The target is a bacterial glyoxalase/bleomycin resistance protein/dioxygenase.

Target sequence: MIGYITLGSNDIDRAGAFYEQIFKIMDVKKIFTDERSIAWAKDKKSVIFTIIRPYNGEMASVGNGTMVALQASSKQQVDQLYAKSLALGASDEGAPGIRSGGFYCAYIRDLDGNKLNFHFNPNAS

Starting minibinder sequence: GPSPRERAIQAAHRGLPFAMDAVKAIEDPEEMLRLIERLIAEAREVKRRGSDPFELDFLLSAARFLISYEEAFDSFSPEEIRRLKEAVRRLSQ

Predicted complex (target, then binder):
């Protein structure tokens, strides 16, 4: 039901380098780039993840309470994504661990302040 | 108000939502190819008339996204991708 997500950035090249490393771990392809936007998708059935400069030309900002949750393939991938994000300069919002409901989760903010969750549901089969 | 360059940039940005909607609405590769060809044909006509350059930027931005998307998922032959990219490149000059 979600077709695509757009998140704002004030430095497209920097955000692009960050998400390229994250999506390399997740085996997600870069499908489009120009001077104002970069997009990734795993396949044609998947949500398109896009980083853009805002359409109105103003500085990008973060909506309070907004988070994008990215589904990892394993607990180990959650650990990898969290560690890689921090190594690339992301802010720590919650180290990997089991949360209420039994999901293995980690939380970061990217270099533009956008909040992300990396999660694995051990009962997904 | 925004400069002509700033207006061109804003027009190009609007082409991306259109293109992203199209890739979610169109499953048939032949229908997608027809859309891309129509965007290019319309862009060619807009450029030939010397009309609104912001309309041109919208059409080319949408076409670039659609071509890149279909290339990333191997939906068209490499020869078709080359042809489409060249057409867009010529219109961007």

All structures and binding effects described here were predicted by a computer model rather than measured.

The first step made two substitutions in the binder's third helix, Ala72Gly and Phe73Arg, and was predicted to diminish binding sharply. Ala72 had rested on target Ile31, while Phe73 lay against Ile31, Ala41 and the target's lysines 29, 42 and 44. The variant could not be placed reliably, but a positive arginine would plausibly be unwelcome among those lysines, and glycine tends to loosen helices. The starting design remained the parent sequence.

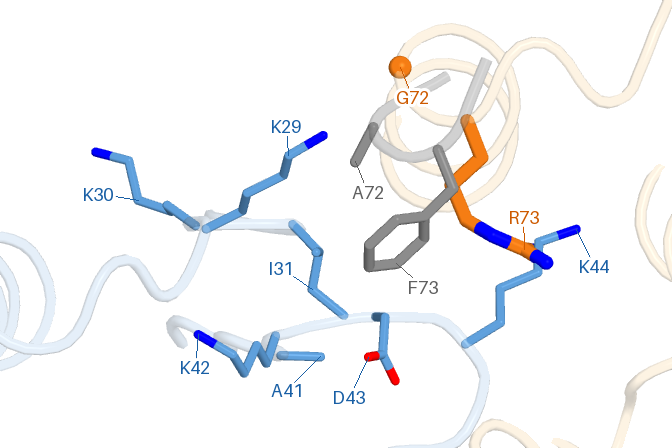
Ala72Gly and Phe73Arg overlaid on the earlier pose near target Lys29, Ile31 and Lys44, with old side chains gray, new ones orange and target residues blue. Throughout, dashed lines are the polar contacts of just the one model drawn; only those that persist from model to model count as bonds in the text.

His13Asn with Phe54Tyr left expected affinity about the same and was not kept. In the binder's first helix, Asn13 preserved the histidine's hydrogen bond to target Arg36 and its contact with target Tyr55, suggesting that either polar side chain could serve. Position 54 had no lasting contact before or after.

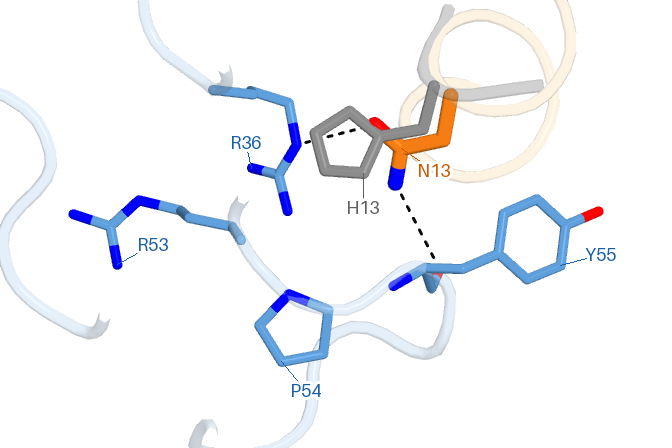
His13Asn beside target Arg36 and Tyr55.

Next came Glu6Gln and Pro17Asn, which made the design more likely to bind, by the model. The contacts did little to explain this: Gln6 only grazed target Asn56, position 17 still just brushed target Tyr4, and binder His13 traded target Arg36 for Ile52. Removing a proline may have steadied the first helix, though neither change was tested alone. Both entered the parent sequence.

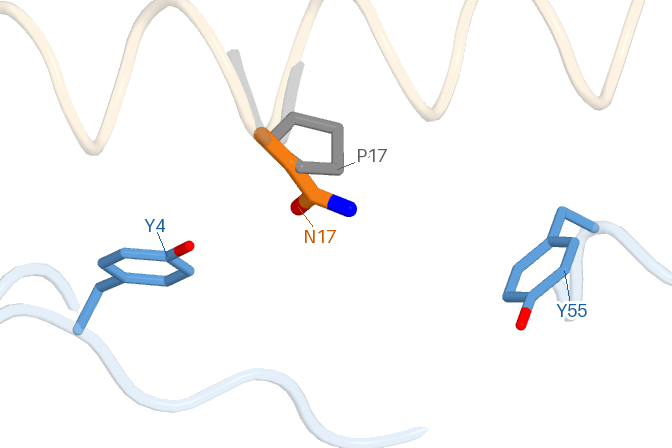
Pro17Asn near target Tyr4 and Tyr55.

Ala12Tyr and Val23Ala, also in the first helix, were predicted to boost binding and were carried forward. Where Ala12 had made no consistent contact, tyrosine lay against target Asp34 and Arg36 and hydrogen-bonded to Asp34 and Ser37. A ring tipped with a hydroxyl seems well suited to that polar patch. Position 23 stayed at the fringe of target Ile48, and the gain cannot be assigned to either substitution alone.

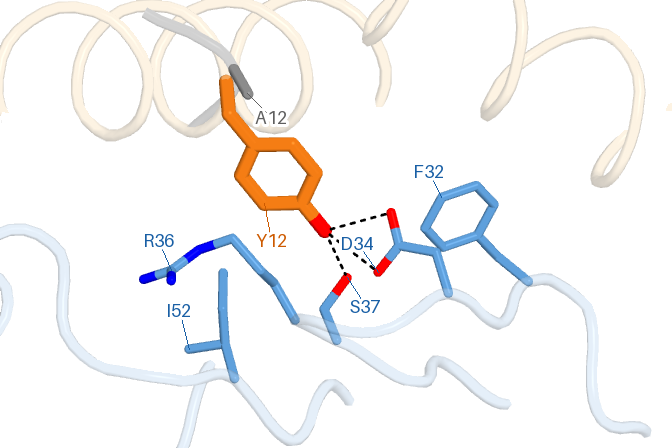
Ala12Tyr among target Asp34, Arg36 and Ser37.

A step combining Tyr12Phe, Asp21Ala and Ala72Leu was expected to reduce affinity greatly, and was dropped. Phe12 kept the ring's packing but lacked its hydrogen bonds, and Ala21 gave up the bond to target Tyr4. Leu72 pressed against target Lys29 and Ile31 without alanine's backbone hydrogen bond to Lys29. Lost polar contacts, extra bulk at position 72, or both could have been responsible.

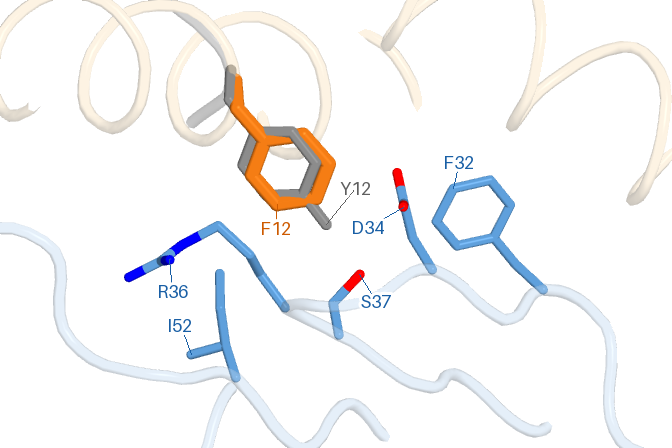
Tyr12Phe with target Asp34, Arg36 and Ser37.

With Ile9Ala, Phe65Met and Tyr69Arg, the model judged the design far less likely to bind, so the parent sequence stood. Ile9 had leaned on target Arg36 and Tyr55, while the two rings covered a largely hydrophobic patch including target Ile31, Phe32, Ala39 and Ile48. No dependable arrangement emerged for the variant, so blaming the loss of that cover is an inference.

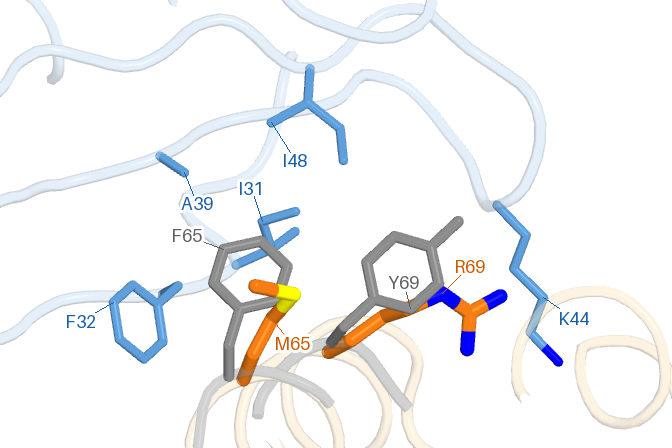
Phe65Met and Tyr69Arg near target Ile31, Phe32, Lys44 and Ile48.

Phe65Gln, Glu70Lys and Phe73Arg were predicted to diminish binding severely and were discarded. Here too, the model could not settle on a complex. The substitutions removed two packing rings and reversed the charge of Glu70, which had formed a salt bridge with target Lys44. Two new positive charges facing a lysine-rich loop probably added repulsion.

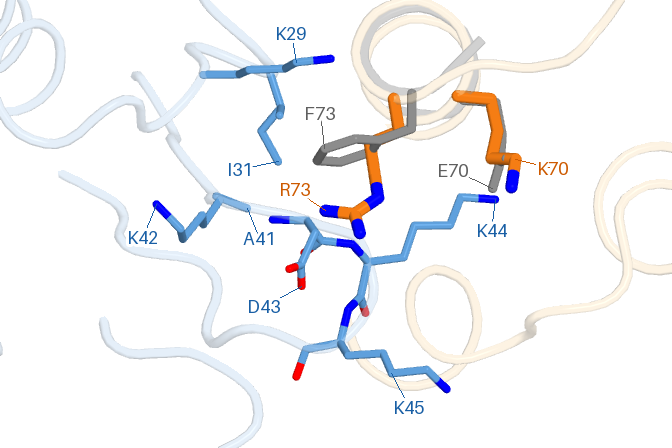
Glu70Lys and Phe73Arg overlaid on the earlier pose beside target Lys29, Lys42, Lys44 and Lys45.

Pairing Lys24Leu with Phe73Leu made little difference to predicted binding, and neither was retained. Leu24 kept the lysine's contacts with target Gly3 and Ile48, and replaced its hydrogen bonds to the target's Lys44 and Ser46 backbone with packing and a backbone bond at Lys45. Leu73 touched fewer residues than phenylalanine but still reached target Ile31, Asp43 and Lys44. Elsewhere, binder Asp21 let go of target Tyr4. Gains and losses may have cancelled.

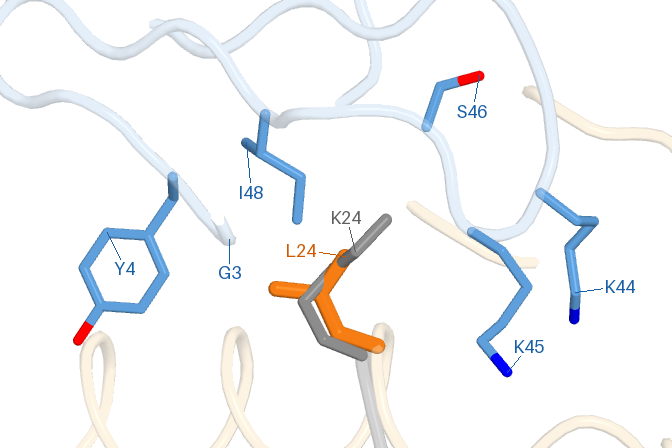
Lys24Leu beside target Gly3, Lys45, Ser46 and Ile48.

Gln10Phe, Met20Val and Tyr69Arg together were expected to reduce affinity and were set aside. Phe10 still met target Tyr55, and Val20 still met target Tyr4 and Ile48. Arg69 formed new hydrogen bonds to the target backbone, but lost the tyrosine's contact with Ile48 and brought a positive charge close to target Lys44. That repulsion is a plausible, though unproven, cause.

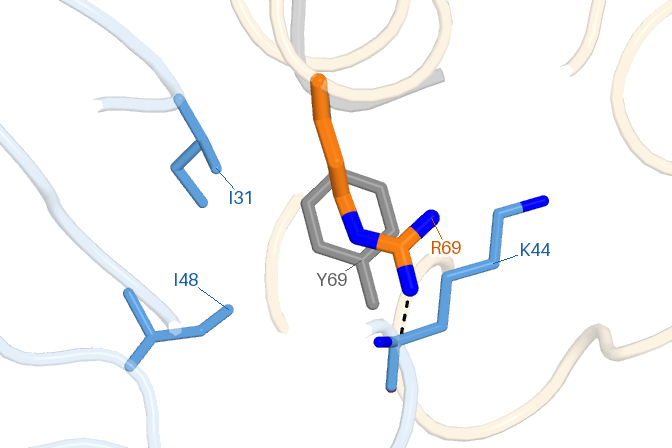
Tyr69Arg with target Ile31, Lys44 and Ile48.

After Ile9Val and Tyr12Lys, the design was about as likely to bind as before, by the model, and the parent sequence was unchanged. Val9 maintained the packing against target Arg36 and Tyr55, whereas Lys12 held none of the tyrosine's contacts. The contacts do not explain this tolerance, which cautions against treating Tyr12's hydrogen bonds as essential.

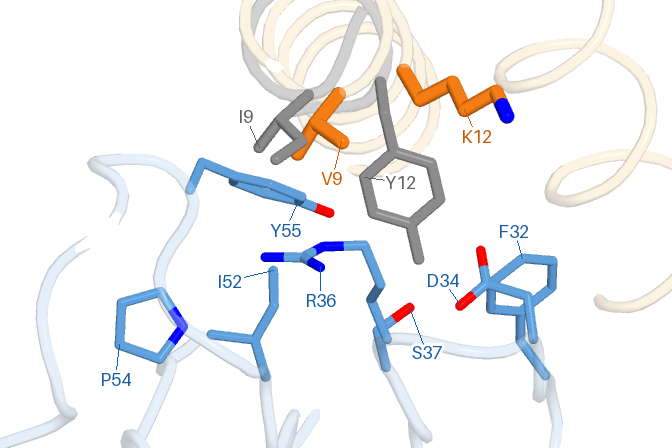
Ile9Val and Tyr12Lys near target Asp34, Arg36, Ser37 and Tyr55.

The next step introduced His13Asn, Leu16Ile and Lys24Leu, which were expected to enhance affinity and joined the parent sequence. Ile16 kept leucine's contact with target Phe32 and also reached Ile52. Asn13 stayed against target Ile52 and Tyr55, retaining one of two hydrogen bonds to the target backbone, and Leu24 again exchanged lysine's hydrogen bonds for packing on target Lys45. Since His13Asn and Lys24Leu had each appeared in neutral steps, a better hydrophobic fit at position 16 is an appealing explanation, but it was not isolated.

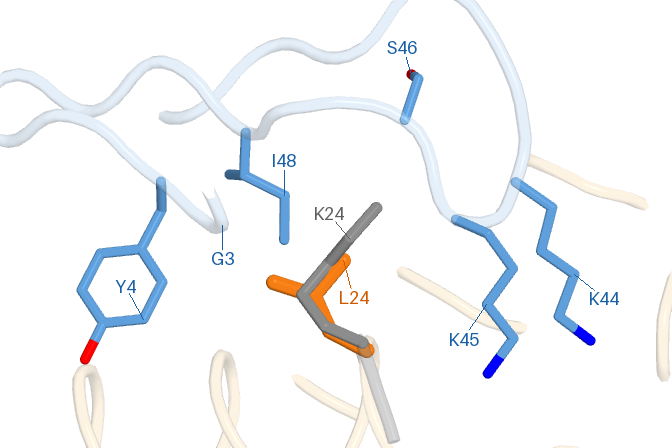
Lys24Leu among target Gly3, Tyr4, Lys45 and Ile48.

Ile16Trp and Ile26Asp were predicted to diminish binding and were not adopted. Tryptophan touched more of the target, including Tyr4, Thr6, Thr50 and Tyr55, and hydrogen-bonded to Ser37, but it left Phe32. In the binder's loop, Asp26 lost a backbone hydrogen bond to target Lys45. The large ring may have displaced the first helix, whose other contacts also shifted.

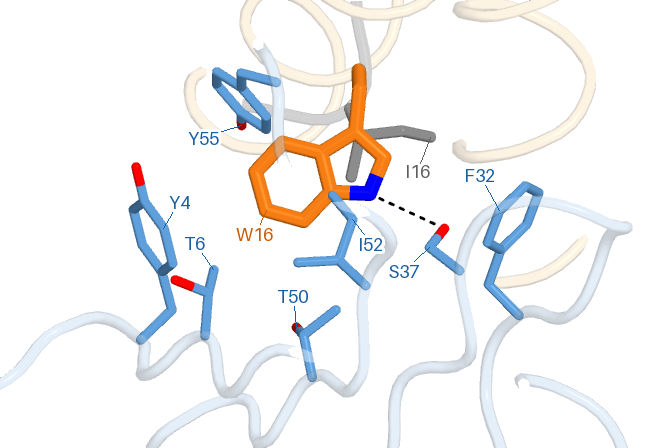
Ile16Trp with target Tyr4, Phe32, Ser37 and Ile52.

By the model, Ile9Gln, Ser61Glu and Phe73Asn made the design less likely to bind, and they went no further. Gln9 only skimmed target Arg53 and Tyr55, where isoleucine had packed. Glu61 gained a salt bridge to target Arg36 but sat near the like-charged Asp34. Asn73 hydrogen-bonded to the backbone of target Lys44 while abandoning Lys29, Ile31 and Asp43. The new polar contacts apparently did not repay the lost packing.

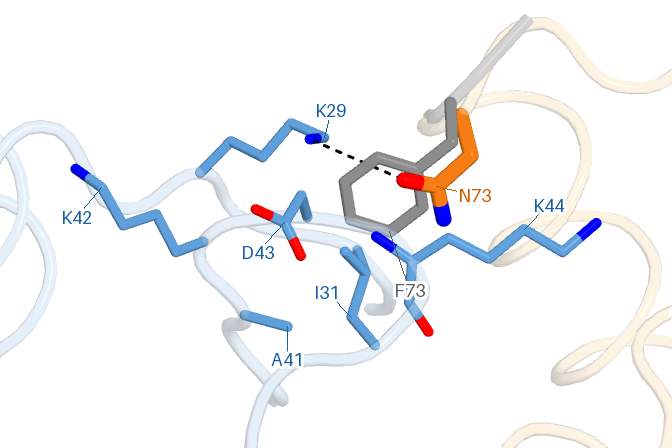
Phe73Asn beside target Lys29, Ile31, Asp43 and Lys44.

Ile16Lys with Glu27Asp was expected to reduce affinity, leaving the parent sequence in place. Lys16 stayed on target Phe32 but touched Ser37 instead of Ile52, and the shorter Asp27 lost a faint contact with target Lys45. A charge is probably a poor match for the space between two hydrophobic side chains.

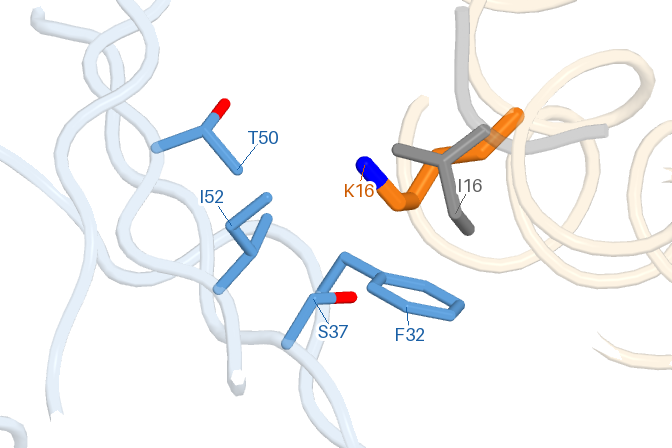
Ile16Lys near target Phe32, Ser37 and Ile52.

Gln10Ile, Tyr69Ile and Ala72Arg were predicted to diminish binding greatly and were rejected. Position 10 remained against target Tyr55. Ile69 held on to target Ile31 but lost the tyrosine's contact with Lys44 and its hydrogen bond to the Lys45 backbone. Arg72 replaced alanine's backbone bond to target Lys29 with a close approach of like charges. Both shorter reach and repulsion may have mattered.

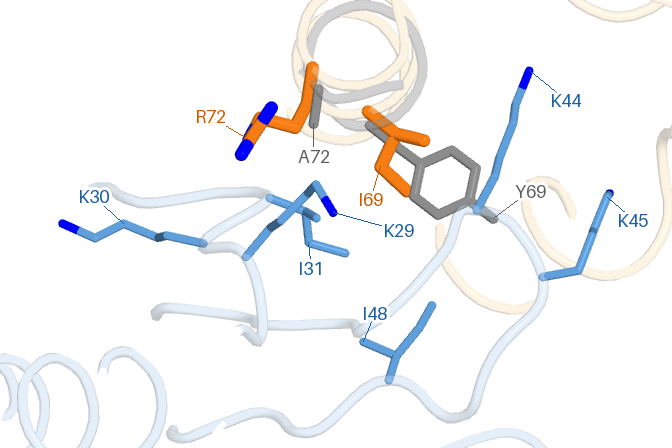
Tyr69Ile and Ala72Arg with target Lys29, Ile31, Lys44 and Lys45.

A design carrying Tyr69Ala and Phe73His was less likely to bind, by the model, and was not kept. Ala69 touched target Ile31 and bonded to its backbone, but no longer reached Lys44 or Lys45. His73 gained a hydrogen bond to target Lys29 and lost contact with Ile31. Smaller or more polar side chains again seemed to cover this region less well.

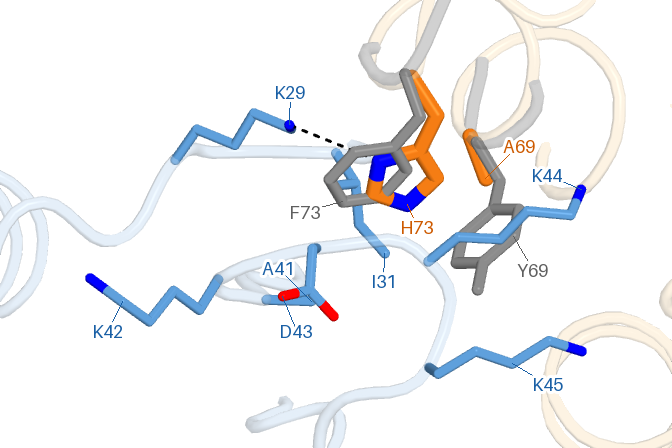
Tyr69Ala and Phe73His beside target Lys29, Ile31 and Lys44.

Arg64Phe and Phe73Trp left expected affinity essentially level, so the parent sequence stayed. Phe64 removed a positive charge near target Arg36 and settled against Phe32, while Trp73 kept phenylalanine's contacts and added target Ala41. These changes looked favorable, and the contacts give no clear reason for the lack of gain, although binder Ser68 did lose a hydrogen bond to the target's Ile31 backbone.

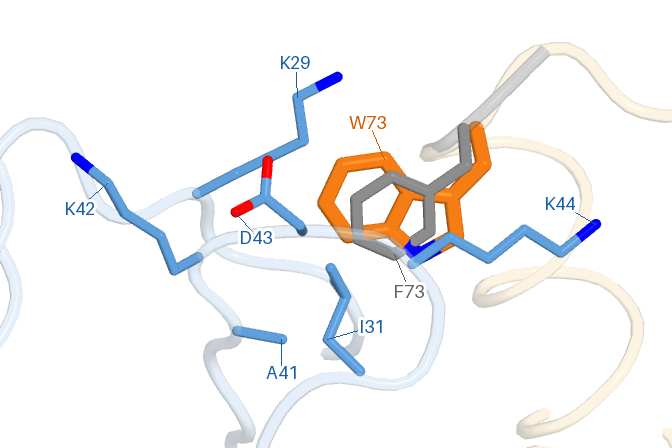
Phe73Trp among target Lys29, Ile31, Ala41 and Lys44.

Asp57Leu and Phe65Leu were expected to reduce affinity steeply and were dropped. Leu57 forfeited a salt bridge with target Arg36 and found no stable replacement. Leu65 touched only target Phe32, where the ring had also spanned Ile31 and Ala39. Either loss along the third helix could have driven the decline.

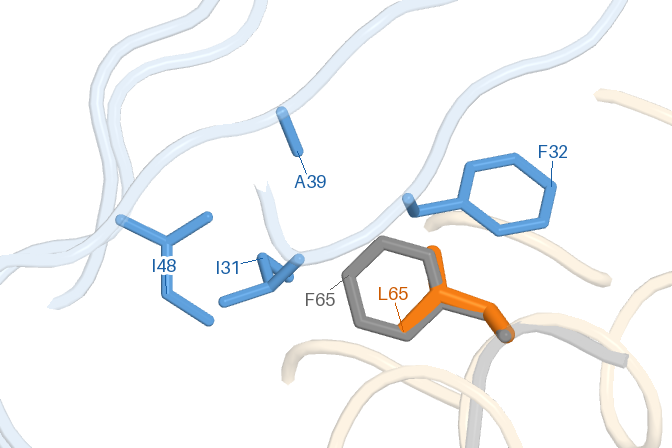
Phe65Leu with target Ile31, Phe32 and Ala39.

Asn13His, Asn17Ala and Asp57Glu had no appreciable effect on predicted binding and were not carried forward. His13 kept asparagine's contacts, adding target Pro54 and a hydrogen bond to the Tyr55 backbone. Ala17, like asparagine, only brushed target Tyr4, and Glu57 preserved the salt bridge to target Arg36. This fits the idea that position 17 had no particular need for asparagine.

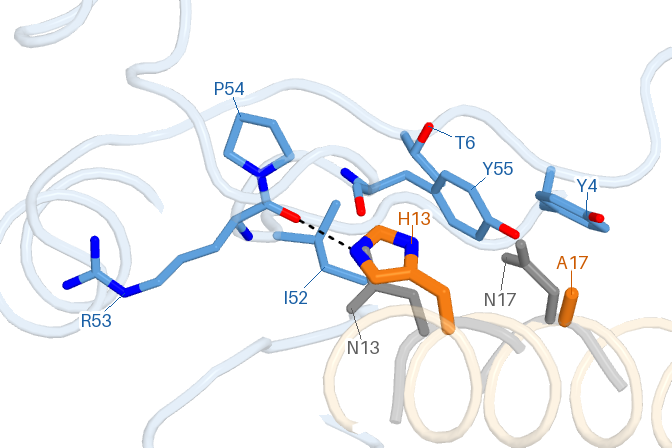
Asn13His and Asn17Ala near target Tyr4, Ile52, Arg53 and Tyr55.

The best design overall therefore carried Glu6Gln, Ala12Tyr, His13Asn, Leu16Ile, Pro17Asn, Val23Ala and Lys24Leu. By the model, it was far more likely to bind than the starting design, and its interface was predicted with confidence.

Final sequence: GPSPRQRAIQAYNRGINFAMDAALAIEDPEEMLRLIERLIAEAREVKRRGSDPFELDFLLSAARFLISYEEAFDSFSPEEIRRLKEAVRRLSQ

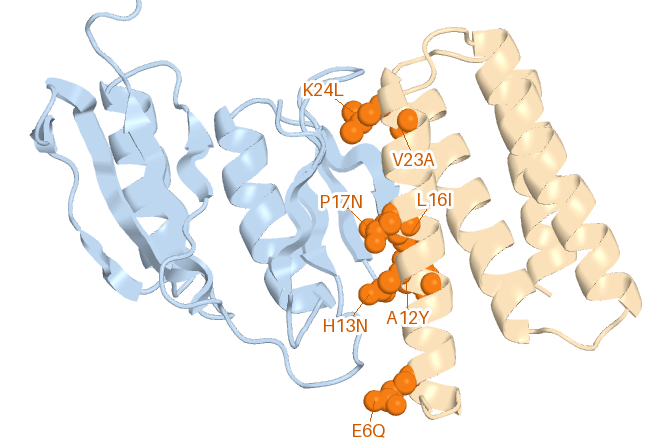
The whole final complex, with the target pale blue, the binder pale orange and side chains that differ from the start as orange spheres.

For this target, the predictions favor two helices that cover its hydrophobic strand residues and suit the charged loops around them. On the binder's first helix, they favor a medium-sized hydrophobic residue such as isoleucine at position 16, bridging target Phe32 and Ile52, with Met20 and Leu24 over target Ile48. Isoleucine or valine at 9 and asparagine or histidine at 13 suit target Tyr55. Tyrosine at 12 fits target Asp34 and Ser37 but appears replaceable. Tryptophan or lysine at 16 and proline at 17 look best avoided.

On the third helix, the predictions favor phenylalanine at 65, tyrosine at 69, alanine at 72 and a sizeable hydrophobic residue at 73, all gathered around target Ile31. They also favor acidic residues at 57 and 70, facing target Arg36 and Lys44. Because substitutions always came in groups, these preferences are inferred from patterns. The clearest was that predicted binding fell whenever a step removed the ring at 65 or 69, replaced Ala72, or put a positive charge on this helix beside the target's cluster of lysines.